The surface we'll be looking at belongs to D-aminoacyl-tRNA deacylase. The binder, a nanobody, covered a patch made of short strands, parts of helices and the loops beside them, where charged side chains lie among hydrophobic ones and exposed backbone.

Here is the target: MKAVVTRVRSASVVVDDSVVGSIPDSDVGGLLVLIGVATGDTSATARAMAEKLARLRIFEGSTADGRPTEVSALDVDAPMLVVSQFTLMGDTSHGRRPSWSAAAKPAEAEPIFNACVEELRDRGLSVDTGVFGAYMAVESVNDGPFTVLVDIPSGDRS

And here is the starting nanobody: QVQLVESGGGSVQAGGSLRLSCAASGYIYSINSVAWFRQAPGKGDERVAVILIKEGILNYADSVKGRFTISQDNAKNTVYLQMNSLKPEDTALYYCASKYISEGGKPTYNWGQGTQVTVSS

Structure prediction before any mutation:
């Protein structure tokens, strides 16, 4: 399972001219999370991804003596917008045409994607999503240069 | 089961200072964080400061950075909010909340009733 995690001031997913999920513009902002489900991913893979996403320390914090440090989305109750994007599993190592063979088919991917979202919600995060399998327009405003790749290998254990 | 009691609110002129206290009692052994919130008239709730109890790591809203300081006294089970250079815009009901996260479980929140802060120009 792969994720692209961006710290954003705001984000939205639009389907058929309607906003179906969002992170409203705020001082805290949130995380836009694009998720690709791989063949062989399990609910254990999804839970491991959710743990990583919840505790990823890329929000601003400080020590008691004023030194810069970082806190997680879980620490500051930052909202997430989590969007299925199978094309993250694209193999670009050969030729100019990406190979999608590492991506789980929609029927396998959707339950695993949903397990990741539910695990994040069970940890107390506010999580919006797109519509799985829909043609989505994703809009966002980056909050600085914080884009991080997370890779949880298939068959990885909790 | 955790009980939170705020104190230290009151009226002050702009540029003044106040110190709020959030005293915790009851089953407090597993509190992960304490946050200060405020609700101004006609506005939604705003989280102004957070302290991670075990790590002592702090977070502030941009609107209060450099003016407010969150701190803890673990011997007294109390979290403080030192508010300096107060502005009329800081007028609100201030309340604290504790967050507890069990192993693998959902977080549990406990809320205080709040203390009023009024800043006159």
């Amino acid at each position: 399972m792969k994720a692209v995690v961006t710290r954003v001031r705001s984000a939205s997913v639009v389907v058929d001219d309607s906003v179906v999920g969002s992170i409203p513009d705020s001082d805290v902002g949130g995380l836009l999370v694009l998720i690709g489900v791989a063949t062989g991913d399990t609910s254990a893979t999804a839970r491991a991804m959710a743990e990583k996403l919840a505790r990823l320390r890329i929000f601003e914090g400080s020590t008691a003596d004023g030194r810069p440090t970082e806190v997680s989305a879980l620490d500051v109750d930052a909202p997430m917008l989590v969007v299925s994007q199978f094309t993250l599993m694209g193999d670009t190592s050969h030729g100019r045409r990406p190979s999608w063979s590492a991506a789980a088919k929609p029927a396998e991917a959707e339950p695993i994607f949903n397990a990741c979202v539910e695990e994040l919600r069970d940890r107390g995060l506010s999580v919006d999503t797109g519509v799985f399998g829909a043609y989505m327009a994703v809009e966002s405003v980056n909050d600085g240069p914080f884009t991080v790749l997370v890779d949880i290998p298939s068959g990885d254990r909790s | 089961q955790v009980q939170l009691v705020e104190s230290g609110g009151g009226s002050v002129q702009a540029g003044g200072s106040l110190r709020l206290s959030c005293a915790a009692s009851g089953y407090i052994y597993s509190i992960n964080s304490v946050a200060w919130f405020r609700q101004a008239p006609g506005k939604g709730d705003e989280r102004v400061a957070v302290i991670l109890i075990k790590e002592g790591i702090l977070n502030y809203a941009d609107s209060v950075k450099g003016r407010f300081t969150i701190s803890q006294d673990n011997a007294k089970n109390t979290v403080y909010l030192q508010m300096n250079s107060l502005k009329p815009e800081d007028t609100a009901l201030y309340y604290c909340a504790s967050k507890y996260i069990s192993e693998g479980g959902k977080p549990t929140y406990n809320w205080g009733q709040g203390t009023q802060v009024t800043v006159s120009s």

Keep in mind that every structure and outcome here was computed, and none was checked by experiment. Residues are numbered sequentially along each chain, without an antibody numbering scheme. Each candidate was made from, and compared with, the best design so far, which I'll call the baseline.

## Candidate 1: S33T

We begin with one change to the binder, S33T in CDR1. The predicted outcome for binding was a steep decline. Ser33 had made no steady contact with the target, yet with threonine there, the nanobody could no longer be placed with confidence. Threonine adds just a methyl group, and the contacts don't explain why it cost so much.

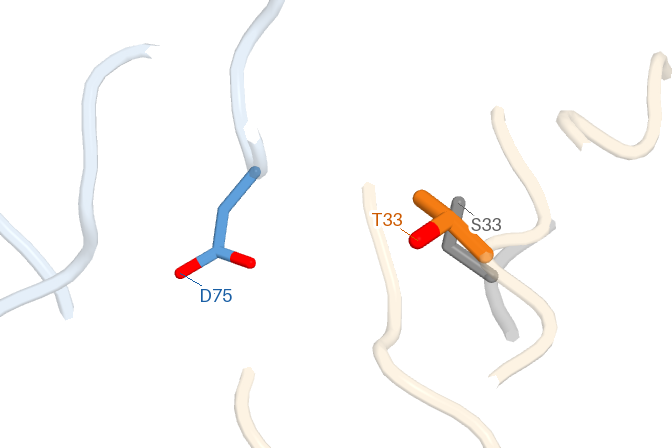
S33T is laid onto the baseline pose near target Asp75, with the old side chain gray, the new one orange and the target's residues blue. In every panel, a dashed line is a polar contact in that particular model; the text counts only contacts that most of the models share.

## Candidate 2: Y109F

The computed effect of Y109F on binding was strongly detrimental. In CDR3, Tyr109 had hydrogen-bonded to target Asp77. Phenylalanine keeps the ring but lacks the hydroxyl, and no reliable binding arrangement emerged, suggesting that this baseline depended on that bond.

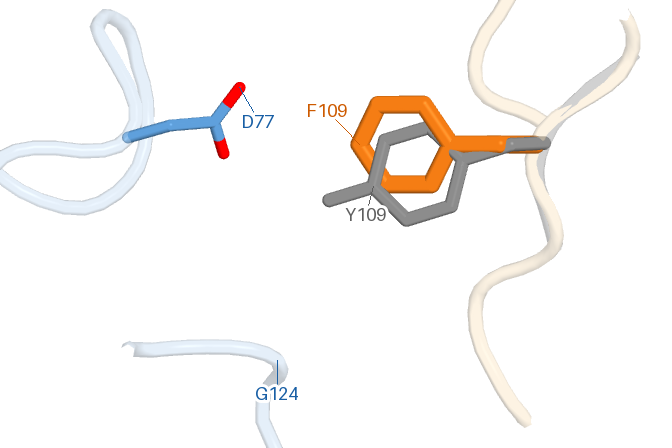
Y109F is overlaid on the baseline pose beside target Asp77 and Gly124.

## Candidate 3: I57R

With I57R, recognition of the target was predicted to deteriorate sharply. The binder's Ile57, in CDR2, had rested against target Thr69, whereas the arginine variant found no convincing fit. A long, charged side chain may be a poor substitute for that compact packing, particularly with the target's own Arg57 nearby.

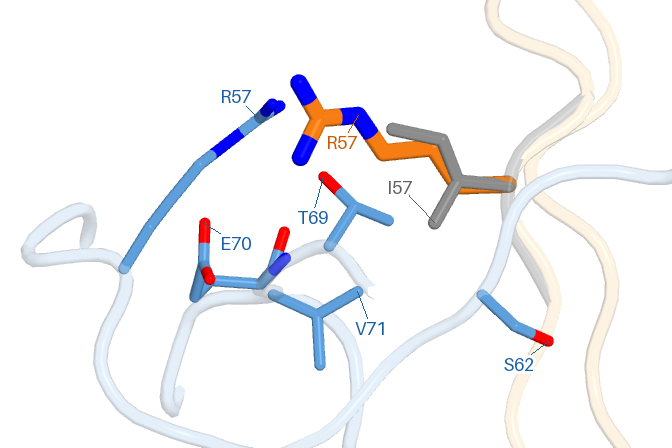
I57R is superimposed on the baseline pose among target Arg57, Ser62, Thr69, Glu70 and Val71.

## Candidate 4: P107A

Here's what P107A did to this binder: it raised the predicted affinity. Pro107, in CDR3, had lain against target Arg123 and Gly124. Ala107 instead made a backbone-to-backbone hydrogen bond with Arg123. Proline restricts the backbone and has no amide hydrogen to donate, so replacing it may have let the loop pair with the end of this target helix. P107A joined the baseline.

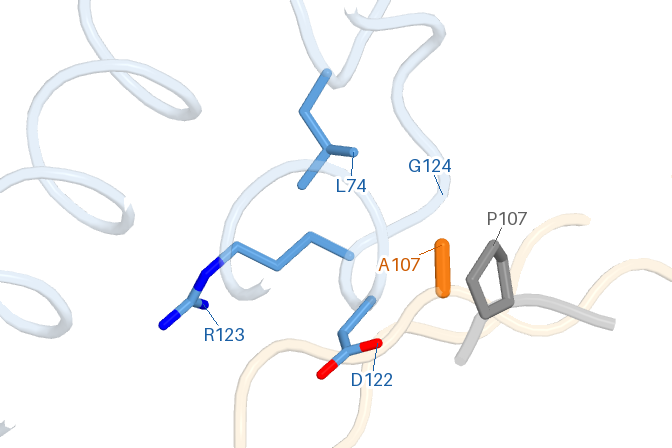
P107A is shown with target Leu74, Asp122, Arg123 and Gly124.

## Candidate 5: L52R

Due to L52R, the modelled interaction was severely undermined. Leu52, in CDR2, had packed against target Asp75. You might expect arginine to pair with that aspartate, but the complex became uncertain. Target Val71 and Arg57 are also close, so the site may suit a modest hydrophobic side chain better than a long, positive one.

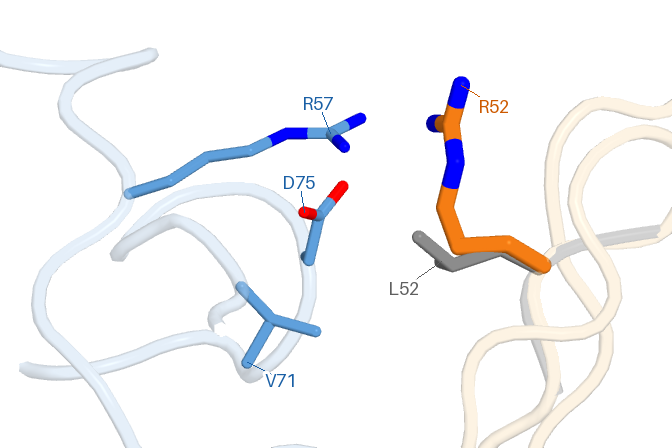
L52R is laid onto the baseline pose near target Arg57, Val71 and Asp75.

## Candidate 6: L52I, L58T and I101L

For the variant combining L52I, L58T and I101L, binding was expected to deteriorate greatly. In CDR2, Leu52 had touched target Asp75, while Leu58 had paired its backbone with target Ser62 and leaned on Thr63. In CDR3, Ile101 had packed against target Leu74. No dependable pose remained, and with three mutations together we can't assign the loss to any one.

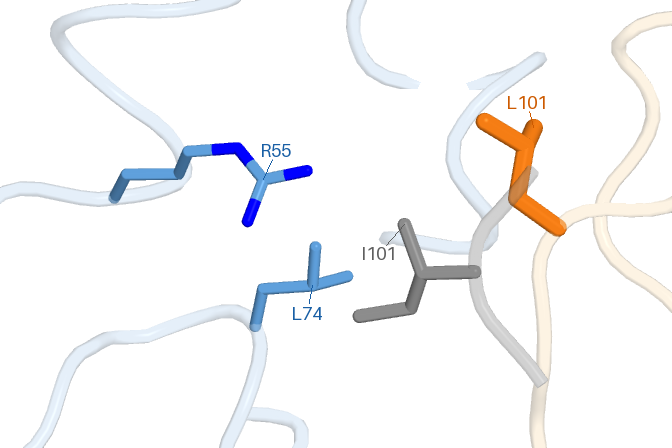
I101L is overlaid on the baseline pose with target Arg55 and Leu74.

## Candidate 7: I101L

Next, I101L was made alone. The outcome was a decline in predicted binding. Leucine still met target Leu74, as isoleucine had, so the difference may lie in how the side chain's branching fits that surface. The drop was smaller than in the previous candidate, implying that one or both CDR2 mutations had added to the damage there.

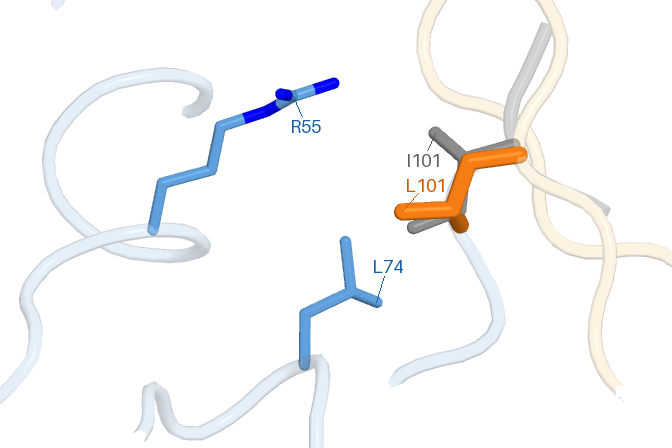
I101L is shown beside target Arg55 and Leu74.

## Candidate 8: K99W

The effect of K99W on modelled binding was highly unfavorable. Lys99, in CDR3, had done two jobs, hydrogen-bonding to the backbone of target Leu74 and forming a salt bridge with target Asp77. With tryptophan, the binder's placement was unresolved. A bulky, neutral ring cannot make that salt bridge, and it probably suited this polar spot poorly.

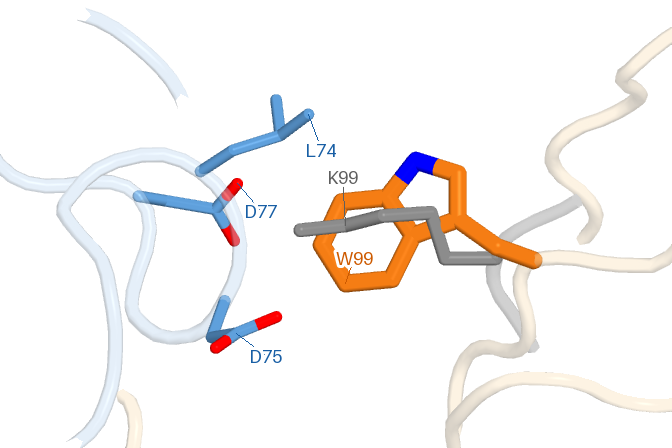
K99W is superimposed on the baseline pose by target Leu74, Asp75 and Asp77.

## Candidate 9: I101Y

Once I101Y was made, computed recognition of the target worsened. The binder's Tyr101 kept the contact with target Leu74, so an aromatic ring, like leucine, reached the same partner and still fell short. I'd infer that isoleucine's particular shape mattered more than added bulk.

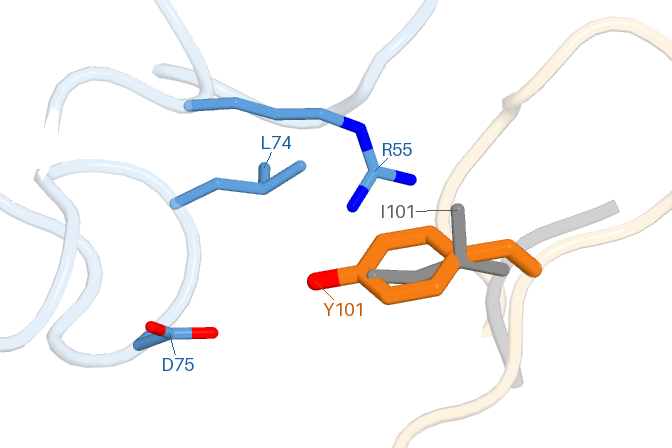
I101Y is shown with target Arg55, Leu74 and Asp75.

## Candidate 10: L52D

What did L52D do? It lowered the predicted affinity a great deal. Where the binder's Leu52 had rested on target Asp75, aspartate gave no trustworthy arrangement. Repulsion between the acids is plausible, but arginine had failed here too, so the simpler reading is that either charge was a poor replacement for leucine's nonpolar packing.

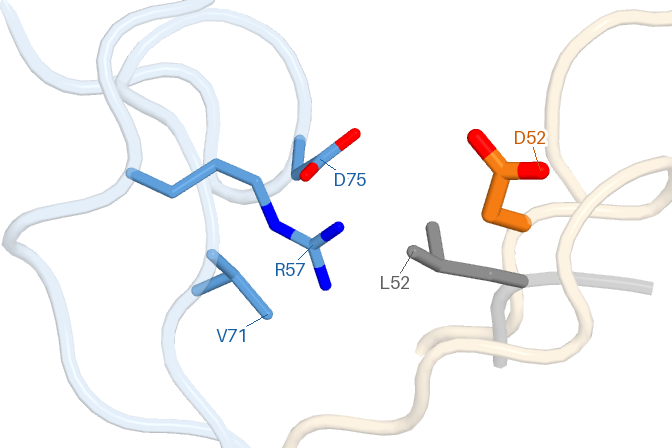
L52D is shown among target Arg57, Val71 and Asp75.

## Candidate 11: V34I, L58T and I101L

Owing to V34I, L58T and I101L together, the predicted interaction was much weakened. Val34, in CDR1, had no consistent target partner, while binder Leu58 had engaged target Ser62 and Thr63, and binder Ile101 had met target Leu74. The variant could not be positioned reliably. L58T had now appeared in two large losses, which made it a suspect, though it was never tested alone.

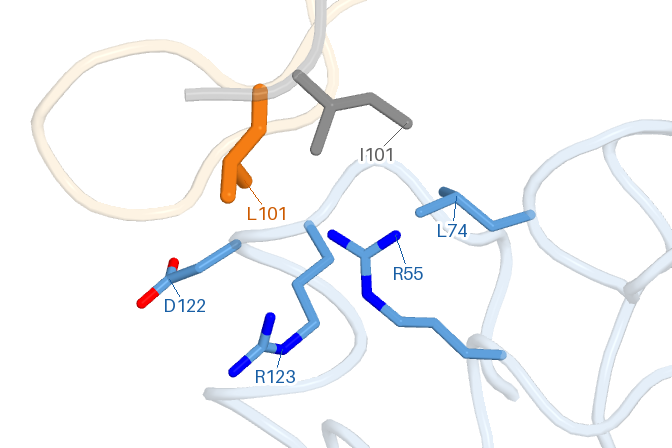
I101L is laid onto the baseline pose with target Arg55, Leu74, Asp122 and Arg123.

## Candidate 12: G56I, L58I and I101S

For the G56I, L58I and I101S variant, binding was computed to be far poorer. Gly56, in CDR2, had only grazed target Ser62, Thr63 and Ala64, and afterward the whole pose was in doubt. Two beta-branched residues might have disturbed the backbone pairing at binder position 58, and serine offers target Leu74 little to pack against, but we can't separate those effects.

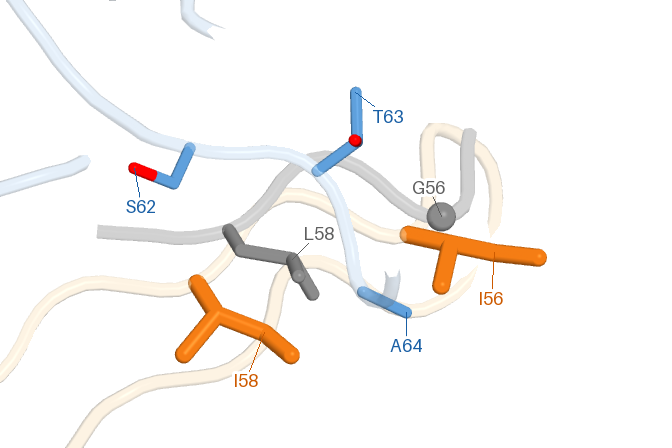
L58I and G56I are shown alongside target Ser62, Thr63 and Ala64.

## Candidate 13: G56N

A single mutation followed, G56N, and the outcome was an improvement in predicted binding. Like glycine before it, the binder's Asn56 only brushed target Ser62, Thr63 and Ala64, so the contacts don't account for the gain. Asparagine does tolerate some turn conformations otherwise typical of glycine, which may be why CDR2 accepted it. The baseline now carried G56N and P107A.

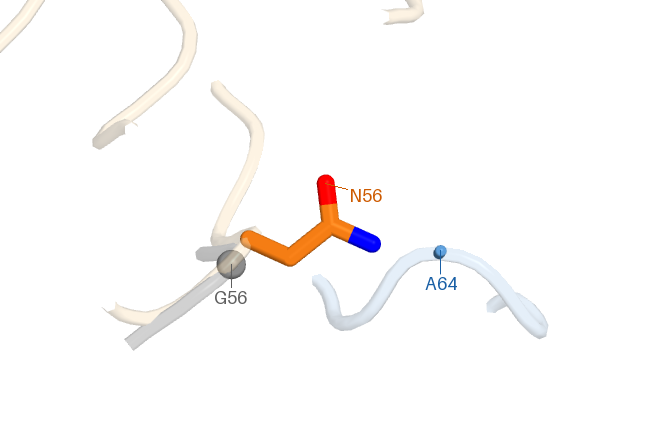
G56N is shown next to target Ala64.

## Candidate 14: E55R, N56H and I57S

The joint effect of E55R, N56H and I57S on predicted binding was very damaging. In CDR2, Glu55 had formed a salt bridge with target Arg57, Asn56 had skimmed the surface, and Ile57 had sat against target Thr69. The variant yielded no credible complex. Setting arginine against arginine is a likely cause, although lost packing at binder position 57 or the new histidine could also have contributed.

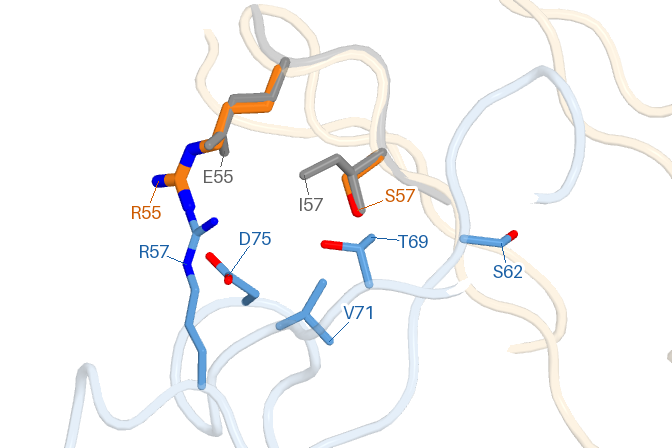
E55R and I57S are overlaid on the baseline pose with target Arg57, Ser62, Thr69, Val71 and Asp75.

## Candidate 15: N32H, S33T and G104S

With N32H, S33T and G104S, recognition of the target was predicted to improve. In CDR1, neither Asn32 nor Ser33 had held a steady contact. Now His32 hydrogen-bonded to target Asp75, and Thr33 packed against the same residue. In CDR3, Ser104 only grazed target Arg123, as glycine had. Elsewhere, binder Leu52 gained packing against target Val71, and binder Ala107 bonded backbone to backbone with target Asp122 while resting on Arg123.

Remember that S33T alone had been very costly in the starting design. Its effect apparently depended on context, perhaps on the neighboring histidine, but no single mutation can take the credit. All three entered the baseline.

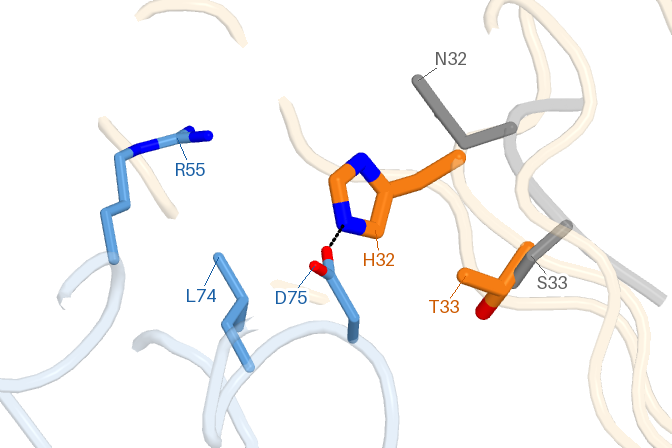
N32H and S33T are shown with target Arg55, Leu74 and Asp75.

## Candidate 16: Y109F

Here's what Y109F did on this baseline: it left predicted affinity about the same. The binder's Tyr109 had hydrogen-bonded to target Asp77 and the backbone of Gly124. Phenylalanine lost both bonds but still lay against Gly124, and a close approach of like charges, binder Glu46 and target Asp27, disappeared. That relief, or the contacts gained since the start, may have cushioned a mutation that had once been so harmful. It was not carried forward.

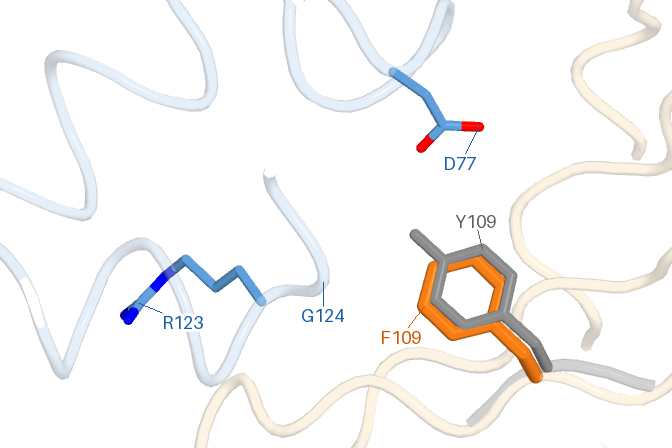
Y109F is shown with target Asp77, Arg123 and Gly124.

## The resulting design

The best design was candidate 15, carrying N32H, S33T, G56N, G104S and P107A. Its predicted binding was far better than the starting nanobody's, and its interface was modelled with confidence.

Here is its sequence: QVQLVESGGGSVQAGGSLRLSCAASGYIYSIHTVAWFRQAPGKGDERVAVILIKENILNYADSVKGRFTISQDNAKNTVYLQMNSLKPEDTALYYCASKYISESGKATYNWGQGTQVTVSS

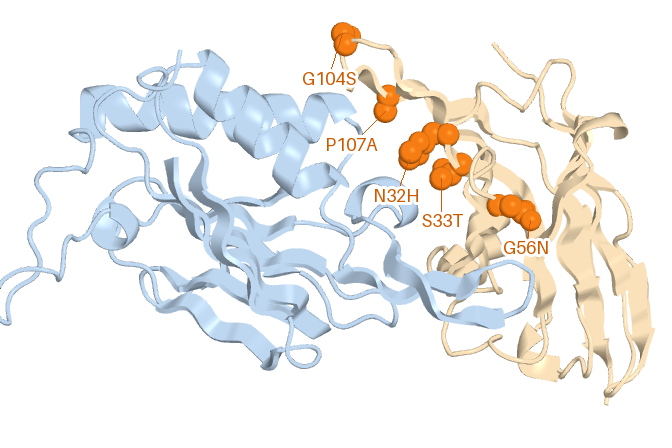
The whole final complex shows the target in pale blue and the binder in pale orange, with side chains that differ from the start as orange spheres.

So what does this target want from a binder? Around target Leu74 to Asp77, the predictions favored polar partners alongside snug packing. The binder's Lys99 and framework Arg47 supplied positive charges for target Asp77 and bonded to nearby backbone. Binder His32 and Thr33, introduced together, met target Asp75, while aliphatic Leu52 and Ile101 covered target Val71, Asp75 and Leu74. Binder Tyr109 added hydrogen bonds, though its hydroxyl appeared dispensable in the improved design.

Along the target's strands and nearby loop, the favored design paired binder Glu55 with target Arg57 and binder Lys65 with target Glu60. It kept hydrophobic Ile57 against target Thr69, and bonded to target backbone through Leu58 and Asn59. Asparagine was preferred to glycine at binder position 56, and alanine to proline at 107, where the backbone could reach the end of a target helix.

The predictions argued against either charge at binder position 52, arginine at 57, tryptophan at 99, and leucine or tyrosine at 101. Less directly, they discouraged reversing the charge at 55 or putting a beta-branched residue at 58. And at positions 33 and 109, they favored judging a side chain together with the rest of the interface.